Reshaping a nanobody against a Streptomyces SH3 domain-containing protein

Our target is an SH3 domain-containing protein from Streptomyces: MGMRQMKRKAGAVLVATALLTGVSGFAAASSAQAAEAATCWGTNVTNNSSLETTMKGTYNLKVGVGTVCGNVRSVSTGSTFYVWCGAINPDSGVLWFLGRVKGDPTSKIGYMSSDNLNYVSGTWSYC

Our starting binder is this nanobody: DVQLVESGGGLVQPGGSLRLSCAASESISPLNVMAWYRQGPGEQRELVAVITNQGQTRYADSVKGRFTISRDNAKNMVYLLMSNLRPEDTAVYYCNRNGRTPWGQGTQVTVSS

Backbone model:
Amino acid sequence: MGMRQMKRKAGAVLVATALLTGVSGFAAASSAQAAEAATCWGTNVTNNSSLETTMKGTYNLKVGVGTVCGNVRSVSTGSTFYVWCGAINPDSGVLWFLGRVKGDPTSKIGYMSSDNLNYVSGTWSYC
Amino acid sequence: DVQLVESGGGLVQPGGSLRLSCAASESISPLNVMAWYRQGPGEQRELVAVITNQGQTRYADSVKGRFTISRDNAKNMVYLLMSNLRPEDTAVYYCNRNGRTPWGQGTQVTVSS
Repeated sequence: MGMRQMKRKAGAVLVATALLTGVSGFAAASSAQAAEAATCWGTNVTNNSSLETTMKGTYNLKVGVGTVCGNVRSVSTGSTFYVWCGAINPDSGVLWFLGRVKGDPTSKIGYMSSDNLNYVSGTWSYC
Repeated sequence: DVQLVESGGGLVQPGGSLRLSCAASESISPLNVMAWYRQGPGEQRELVAVITNQGQTRYADSVKGRFTISRDNAKNMVYLLMSNLRPEDTAVYYCNRNGRTPWGQGTQVTVSS
């Protein structure tokens, strides 16, 4: 089950607001403006889930937990996404899933926002 | 949009207990988590506790062993049982779905002698 749960380097969310988090590195996302930067969060890599989903639309698979993270690749509407584990972005509170796209010959894993997915079957656990 | 209404806050002495409630206007997707956040005076909002639709829970280190998040999916309710409260737990507490807007107005918890 990975490292200390939400313990990652903290960043900024939008609006010029000083991000102040506890020792866990949380950043609250009220109306904050990230004038300088938002943080791309990571997780340990583990496959402890059976959740199967499909893409609601065409979105990028990300290298980390957050929209500010770099892209692995575009994933088309209707593609099956197999979930390995989930993590909450500590800045935005959004649930993201680490997983892989069915049939991808590169077998690359990456992060997808739960908002981009339709439920198919199974369950998920934290990374 | 799902509307969330927090309640159950109040003034309590150190060492006391409170139970917060969050009523959701409709069922929450199995892909969403429900969470409690808090924002103290002059502080940023911080994550306190999370519960999945399967009942799995996670807590901030500052509240582990003292706070319990739970949910009743049939009633679209999420709860936060707070025990052994300390002055540093004083904050406005917010219930939230998957970190997305809209946020409710929150419920004030004040721990003071």

Residues are numbered sequentially along each chain, not by an antibody scheme. Every structure and binding outcome here comes from a prediction model, not from measurement.

Consider the site. In the binder's CDR1, L31 rests on a largely hydrophobic target patch of L51, F97, L117, N118 and Y119. CDR2 lies against target I88 and the stretch from T123 to Y126. CDR3 reaches a polar spot, target S114 and D115. Each trial makes replacements in the best design so far, which we call the template.

Trial 1, L31->S + Q54->N, is predicted to weaken binding greatly. The model cannot place the variant reliably. Serine probably leaves the hydrophobic patch unfilled, while the shorter asparagine in CDR2 may fall short of target T123.

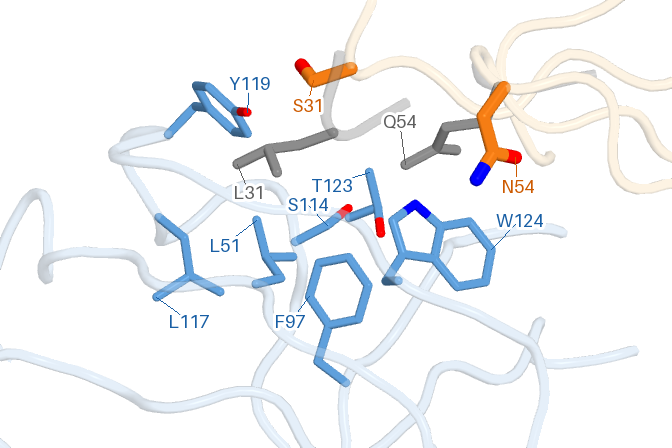
L31->S + Q54->N laid onto the template's pose near target F97, Y119 and T123, with old side chains gray, new ones orange and target residues blue. In every panel, a dashed line is a polar contact in that particular model; some don't hold up in repeat predictions, and the text doesn't count them.

Trial 2, Q54->G + R100->Y, is disfavored by the calculation. In CDR3, R100 lies against target V94 and forms a salt bridge with target D115. No dependable pose emerges, but tyrosine cannot supply that charge, and glycine has no side chain to offer target T123.

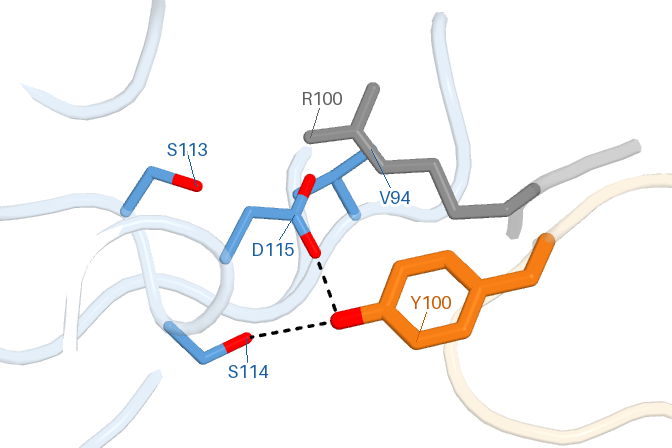
R100->Y beside target V94 and D115.

Trial 3, V50->F + Q56->Y, is less likely to bind, by the model. In the template's CDR2, V50 touches target I88 and Q56 hydrogen-bonds to target S125. Aromatic rings may be too bulky here, though the variant's placement is uncertain.

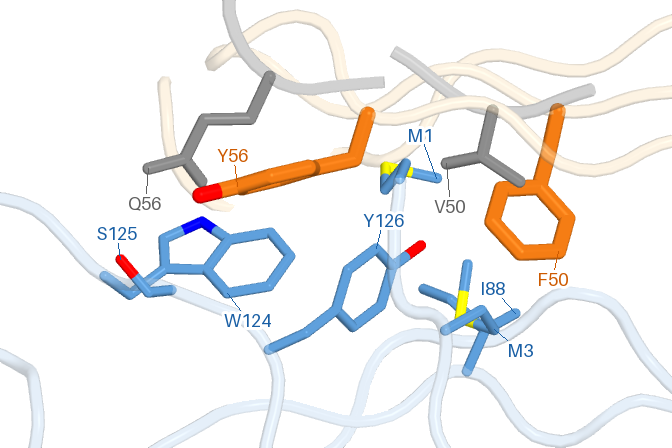
V50->F + Q56->Y near target I88, S125 and Y126.

Trial 4, L31->I + Q56->E, is predicted to strengthen binding. Isoleucine keeps the hydrophobic contacts, gives up target N118 and gains a backbone hydrogen bond to target S114. Position 56 trades target S125 for packing against Y126. Elsewhere, binder P30 gains a backbone hydrogen bond to target W124 and binder Y37 meets target G93, while binder Q54 leaves target T123. Either replacement could be responsible, and both enter the template.

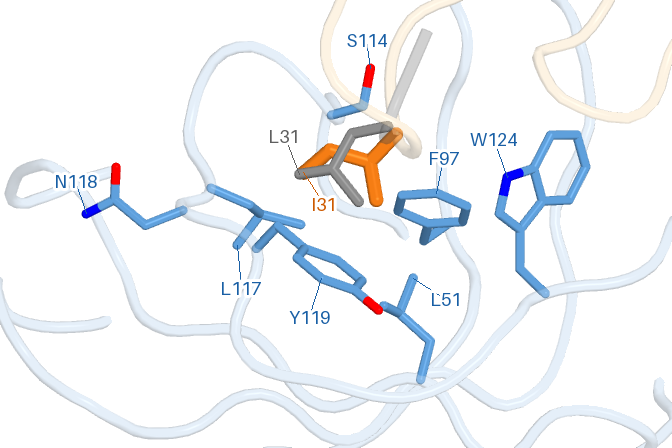
L31->I among target L51, F97, S114, L117 and Y119.

Trial 5, V33->I + Y59->R, is strongly disfavored by the calculation. V33 in CDR1 sits against target I88 and L95, whereas Y59 in CDR2 has no steady partner. Without a trustworthy pose, we can only suspect crowding at 33 or an unwelcome charge at 59.

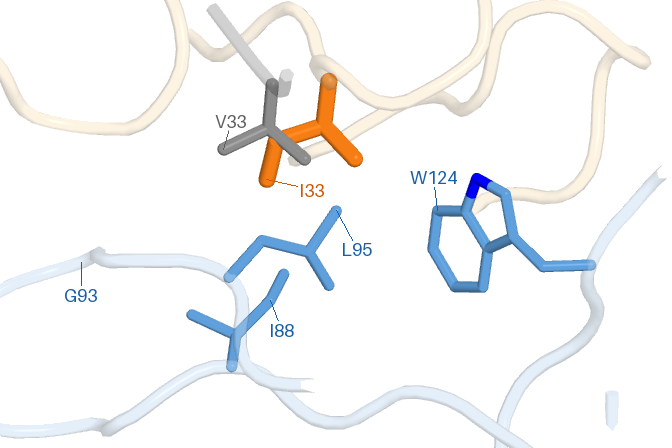
V33->I near target I88, L95 and W124.

Trial 6, I31->F + Y59->G, is far less likely to bind, by the model, which finds no convincing arrangement. Phenylalanine may overfill the space that isoleucine occupies beside target F97, and glycine may loosen the end of CDR2.

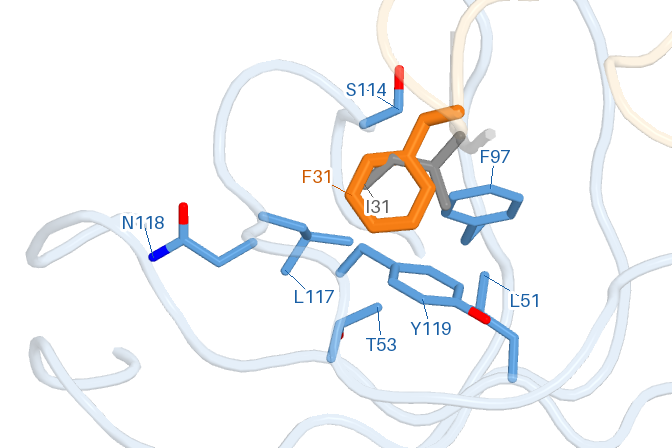
I31->F near target L51, F97 and Y119.

Trial 7, T52->S + R58->L, both in CDR2, is strongly favored by the calculation. Serine stays against target W124 but releases Y126. Leucine keeps arginine's contact with target Y126 and drops the one with M3. Binder Q54 regains target T123 and binder E56 hydrogen-bonds to target S125, although binder Y37 and R100 lose some packing. Perhaps the smaller side chains let CDR2 settle along this aromatic stretch. The pair is carried forward.

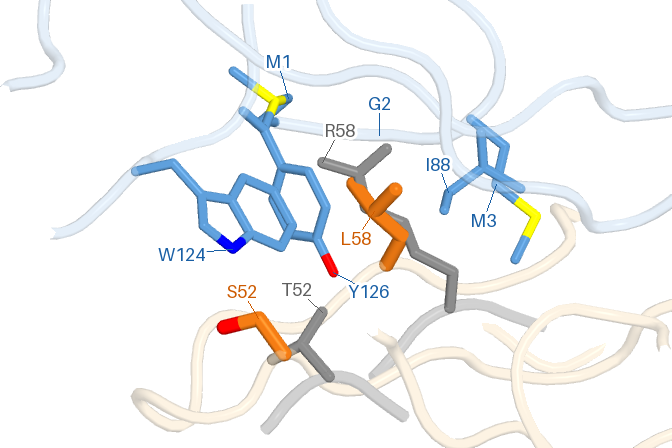
T52->S + R58->L beside target M3, W124 and Y126.

Trial 8, V33->W + L58->Y, is predicted to weaken binding sharply. The template's valine fits against target I88 and W124, and its leucine against target Y126. Large rings plausibly crowd these surfaces, but the complex is too uncertain to show it.

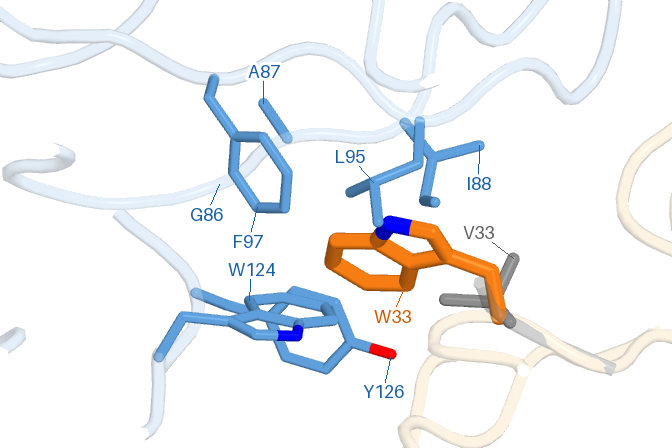
V33->W laid onto the template's pose near target I88, L95 and W124.

Trial 9, P30->N + S52->R, is heavily disfavored by the calculation, with no reliable pose. Proline stiffens CDR1 and leans on target Y119, roles that asparagine is unlikely to fill. Arginine probably needs more room than serine's place beside target W124 allows.

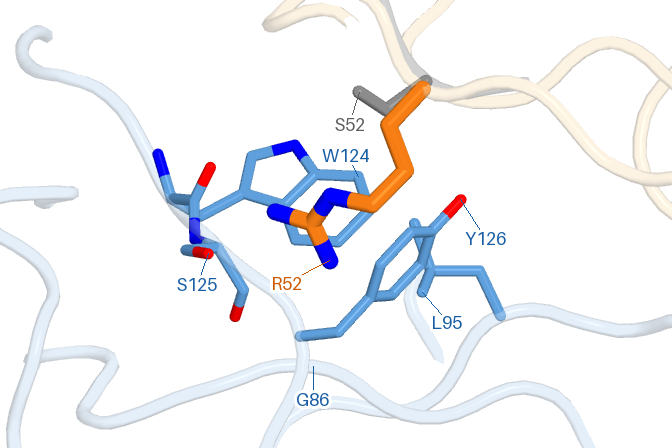
S52->R laid onto the template's pose near target W124 and Y126.

Trial 10, Y59->T + G99->E, is much less likely to bind, by the model. Binder Y59 only grazes target M3, and G99 in CDR3 only brushes target S92 and G93. These faint contacts do not explain why the variant has no settled pose.

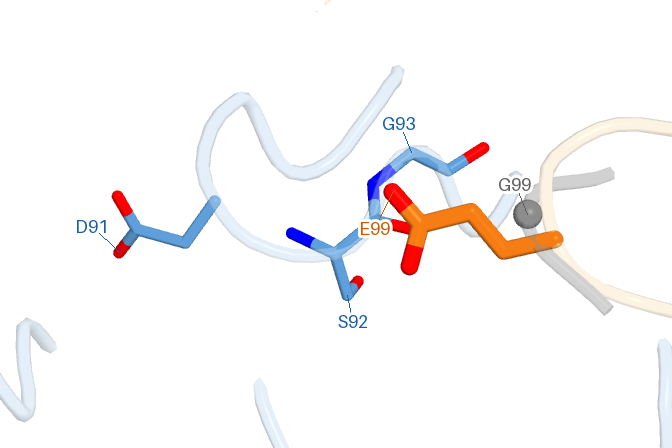
G99->E laid onto the template's pose near target D91, S92 and G93.

Trial 11, Y59->F + G99->Q, is predicted to weaken binding greatly, again without a clear pose. Phenylalanine is a mild change and glutamine is neutral, so added charge cannot explain both trials. Position 99 may need glycine's small size or backbone freedom.

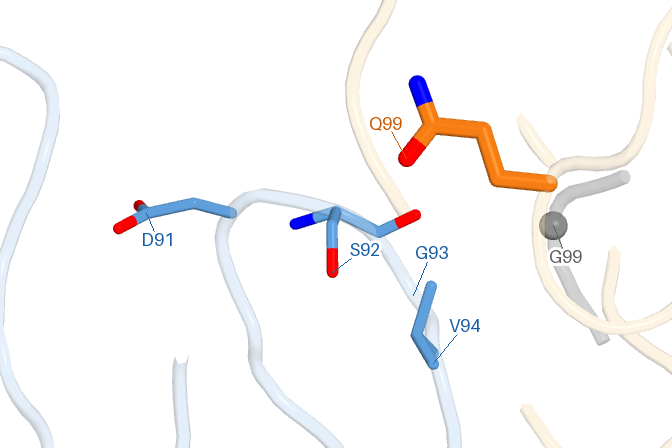
G99->Q beside target S92, G93 and V94.

Trial 12, Q54->R + T57->A, leaves predicted binding about the same. In CDR2, arginine retains the packing against target T123 but loses glutamine's hydrogen bond to the target W124 backbone. Alanine, like threonine, skims target Y126, and binder E56 loses a hydrogen bond to that residue's backbone. The changes seem tolerated, but the template stays as it is.

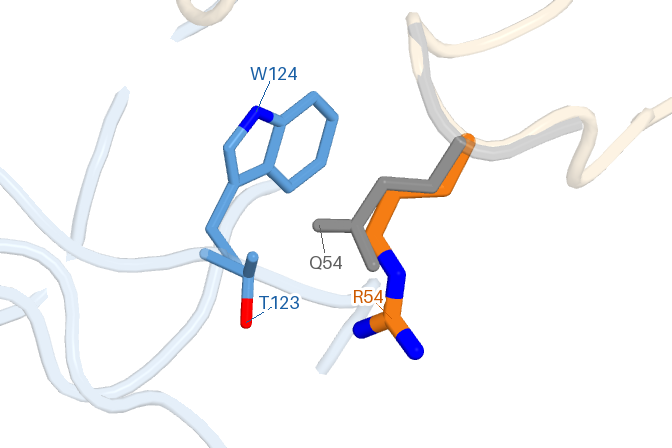
Q54->R beside target T123 and W124.

Trial 13, M34->I + T57->A, is favored by the calculation, and both replacements join the template. The contacts offer little explanation. Position 34 in CDR1 has no steady target contact before or after, position 57 remains peripheral, and binder R100 now approaches the like charge of target K56. Isoleucine might support the loop from within, but it is never tested alone.

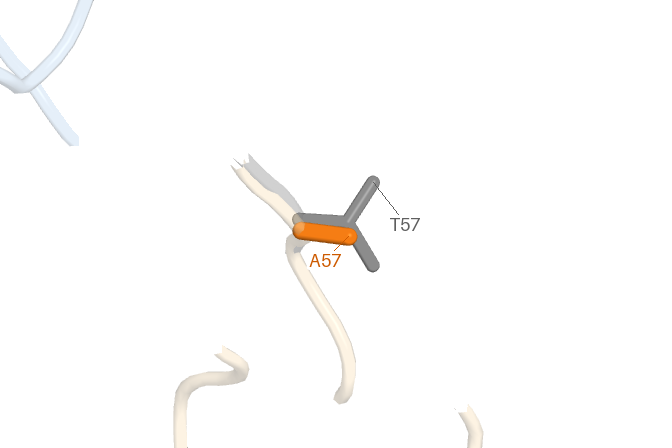
T57->A with the old binder laid onto the new pose and no target residue close enough to draw.

Trial 14, V50->T + S52->W, is far less likely to bind, by the model. Threonine brings a hydroxyl to where valine meets the hydrophobic target residues F26 and I88, and tryptophan may collide with target W124. With no credible pose, both explanations remain inferences.

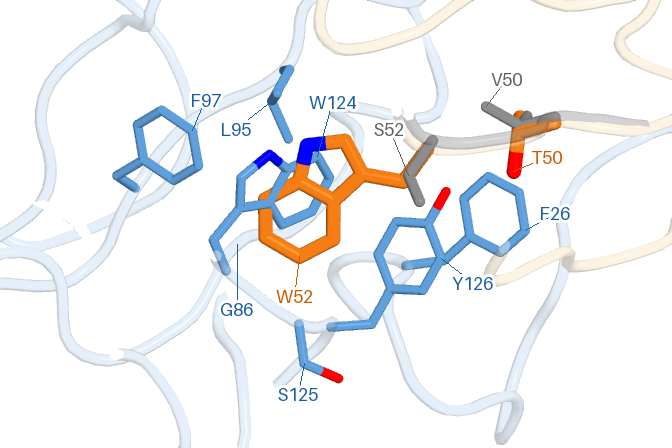
V50->T + S52->W laid onto the template's pose near target F26, W124 and Y126.

Trial 15, N98->H + G99->S, is strongly disfavored by the calculation. In CDR3, N98 hydrogen-bonds to target S114 and D115. Histidine keeps D115 and touches target V94, but loses S114. Serine adds a hydrogen bond to the target S92 backbone, so new contacts apparently do not make up for disturbing this loop.

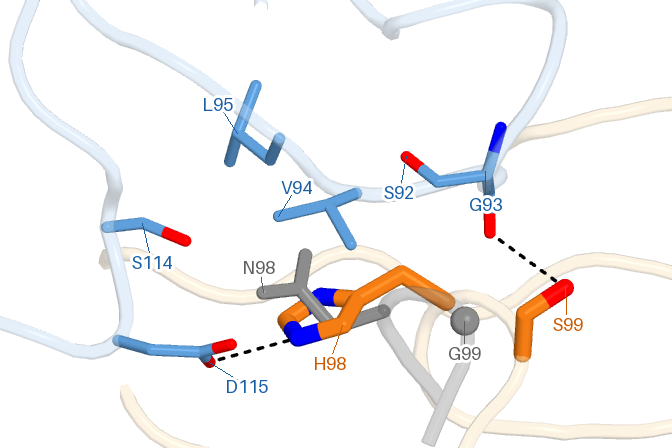
N98->H + G99->S near target S92, V94, S114 and D115.

Trial 16, E56->G + Y59->L, is predicted to weaken binding. The template's glutamate packs and hydrogen-bonds along target S125 and Y126, whereas glycine retains only its backbone bond to Y126. Binder L59 gains a backbone bond with target M3, and binder Q54 gains bonds to target G122 and W124, but the missing side chain probably matters more.

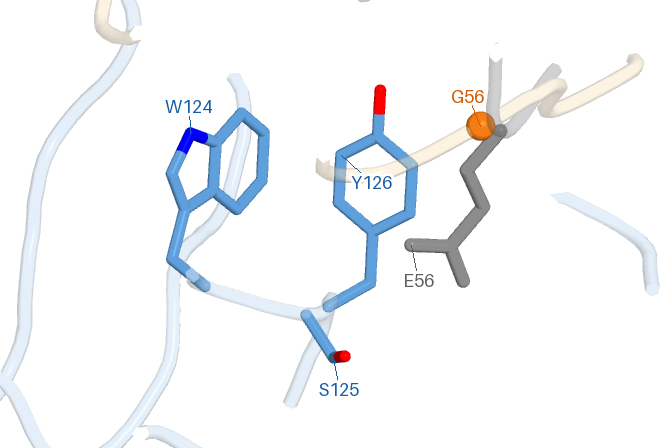
E56->G beside target W124, S125 and Y126.

Trial 17, L58->V + N98->R, is much less likely to bind, by the model. Valine keeps target Y126 but exchanges G25 and F26 for M3. Arginine forms a salt bridge with target D115, yet loses S114 and approaches the positive target K56. The pose shifts and binder E56 loses target S125, suggesting that a local gain can cost the wider fit.

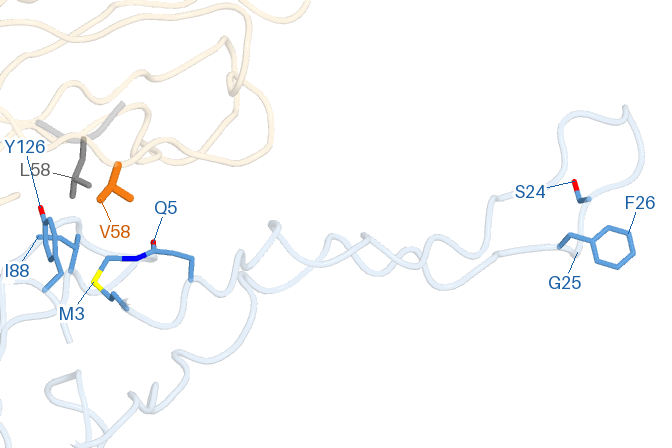
L58->V near target M3, G25, F26 and Y126.

Trial 18, Y59->W + N98->K, is heavily disfavored by the calculation. The binder moves, with tryptophan meeting target G42 and T43, and lysine reaching target P90 instead of S114 and D115. Binder E56 loses its hydrogen bonds to target Y126. Every replacement tried at 98 loses the bond to target S114, hinting that asparagine's short amide helps hold the pose.

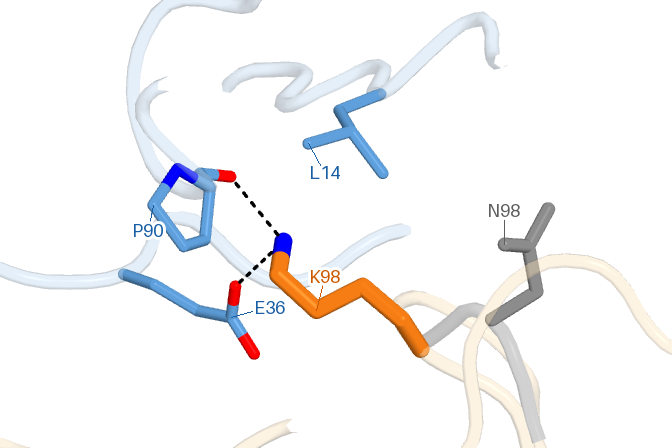
N98->K near target L14, E36 and P90, with the old binder laid onto the new pose.

Trial 19, P30->Y + E56->L, is predicted to weaken binding severely, leaving the pose unresolved. Tyrosine removes proline's rigidity beside target Y119, and leucine cannot make glutamate's side-chain hydrogen bonds to target S125 and Y126. Either loss could matter.

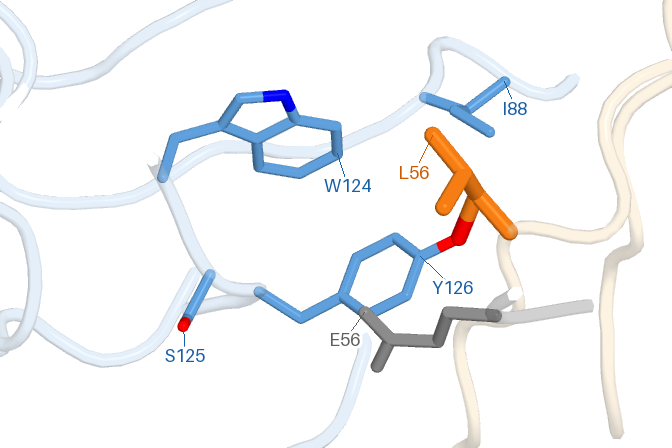
E56->L near target W124, S125 and Y126.

The best design overall is the template from trial 13, carrying L31->I + M34->I + T52->S + Q56->E + T57->A + R58->L. By the model, it is far more likely to bind than the starting nanobody.

Its sequence is: DVQLVESGGGLVQPGGSLRLSCAASESISPINVIAWYRQGPGEQRELVAVISNQGEALYADSVKGRFTISRDNAKNMVYLLMSNLRPEDTAVYYCNRNGRTPWGQGTQVTVSS

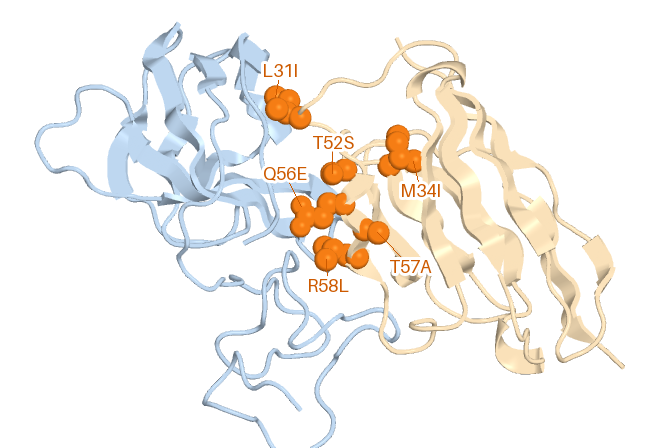
The whole final complex, with the target pale blue, the binder pale orange and side chains that differ from the start as orange spheres.

So what does this target want? Because the replacements come in pairs, single-position preferences are inferences. In CDR1, the predictions favor proline at 30 against target Y119, a medium aliphatic side chain at 31 on the patch around target F97, and compact valine at 33 beside target I88.

In CDR2, they favor valine at 50 against target F26 and I88, small serine at 52 beside target W124, glutamate at 56 bonding to target S125 and Y126, and leucine at 58 against target F26 and Y126. In CDR3, they favor asparagine at 98 for target S114 and D115, glycine at 99, and arginine at 100 pairing with target D115.

The predictions disfavor bulky side chains at 31, 33, 50 and 52, polar ones at 31 and 50, losing the hydrogen bonds at 56, and enlarging 98 or 99.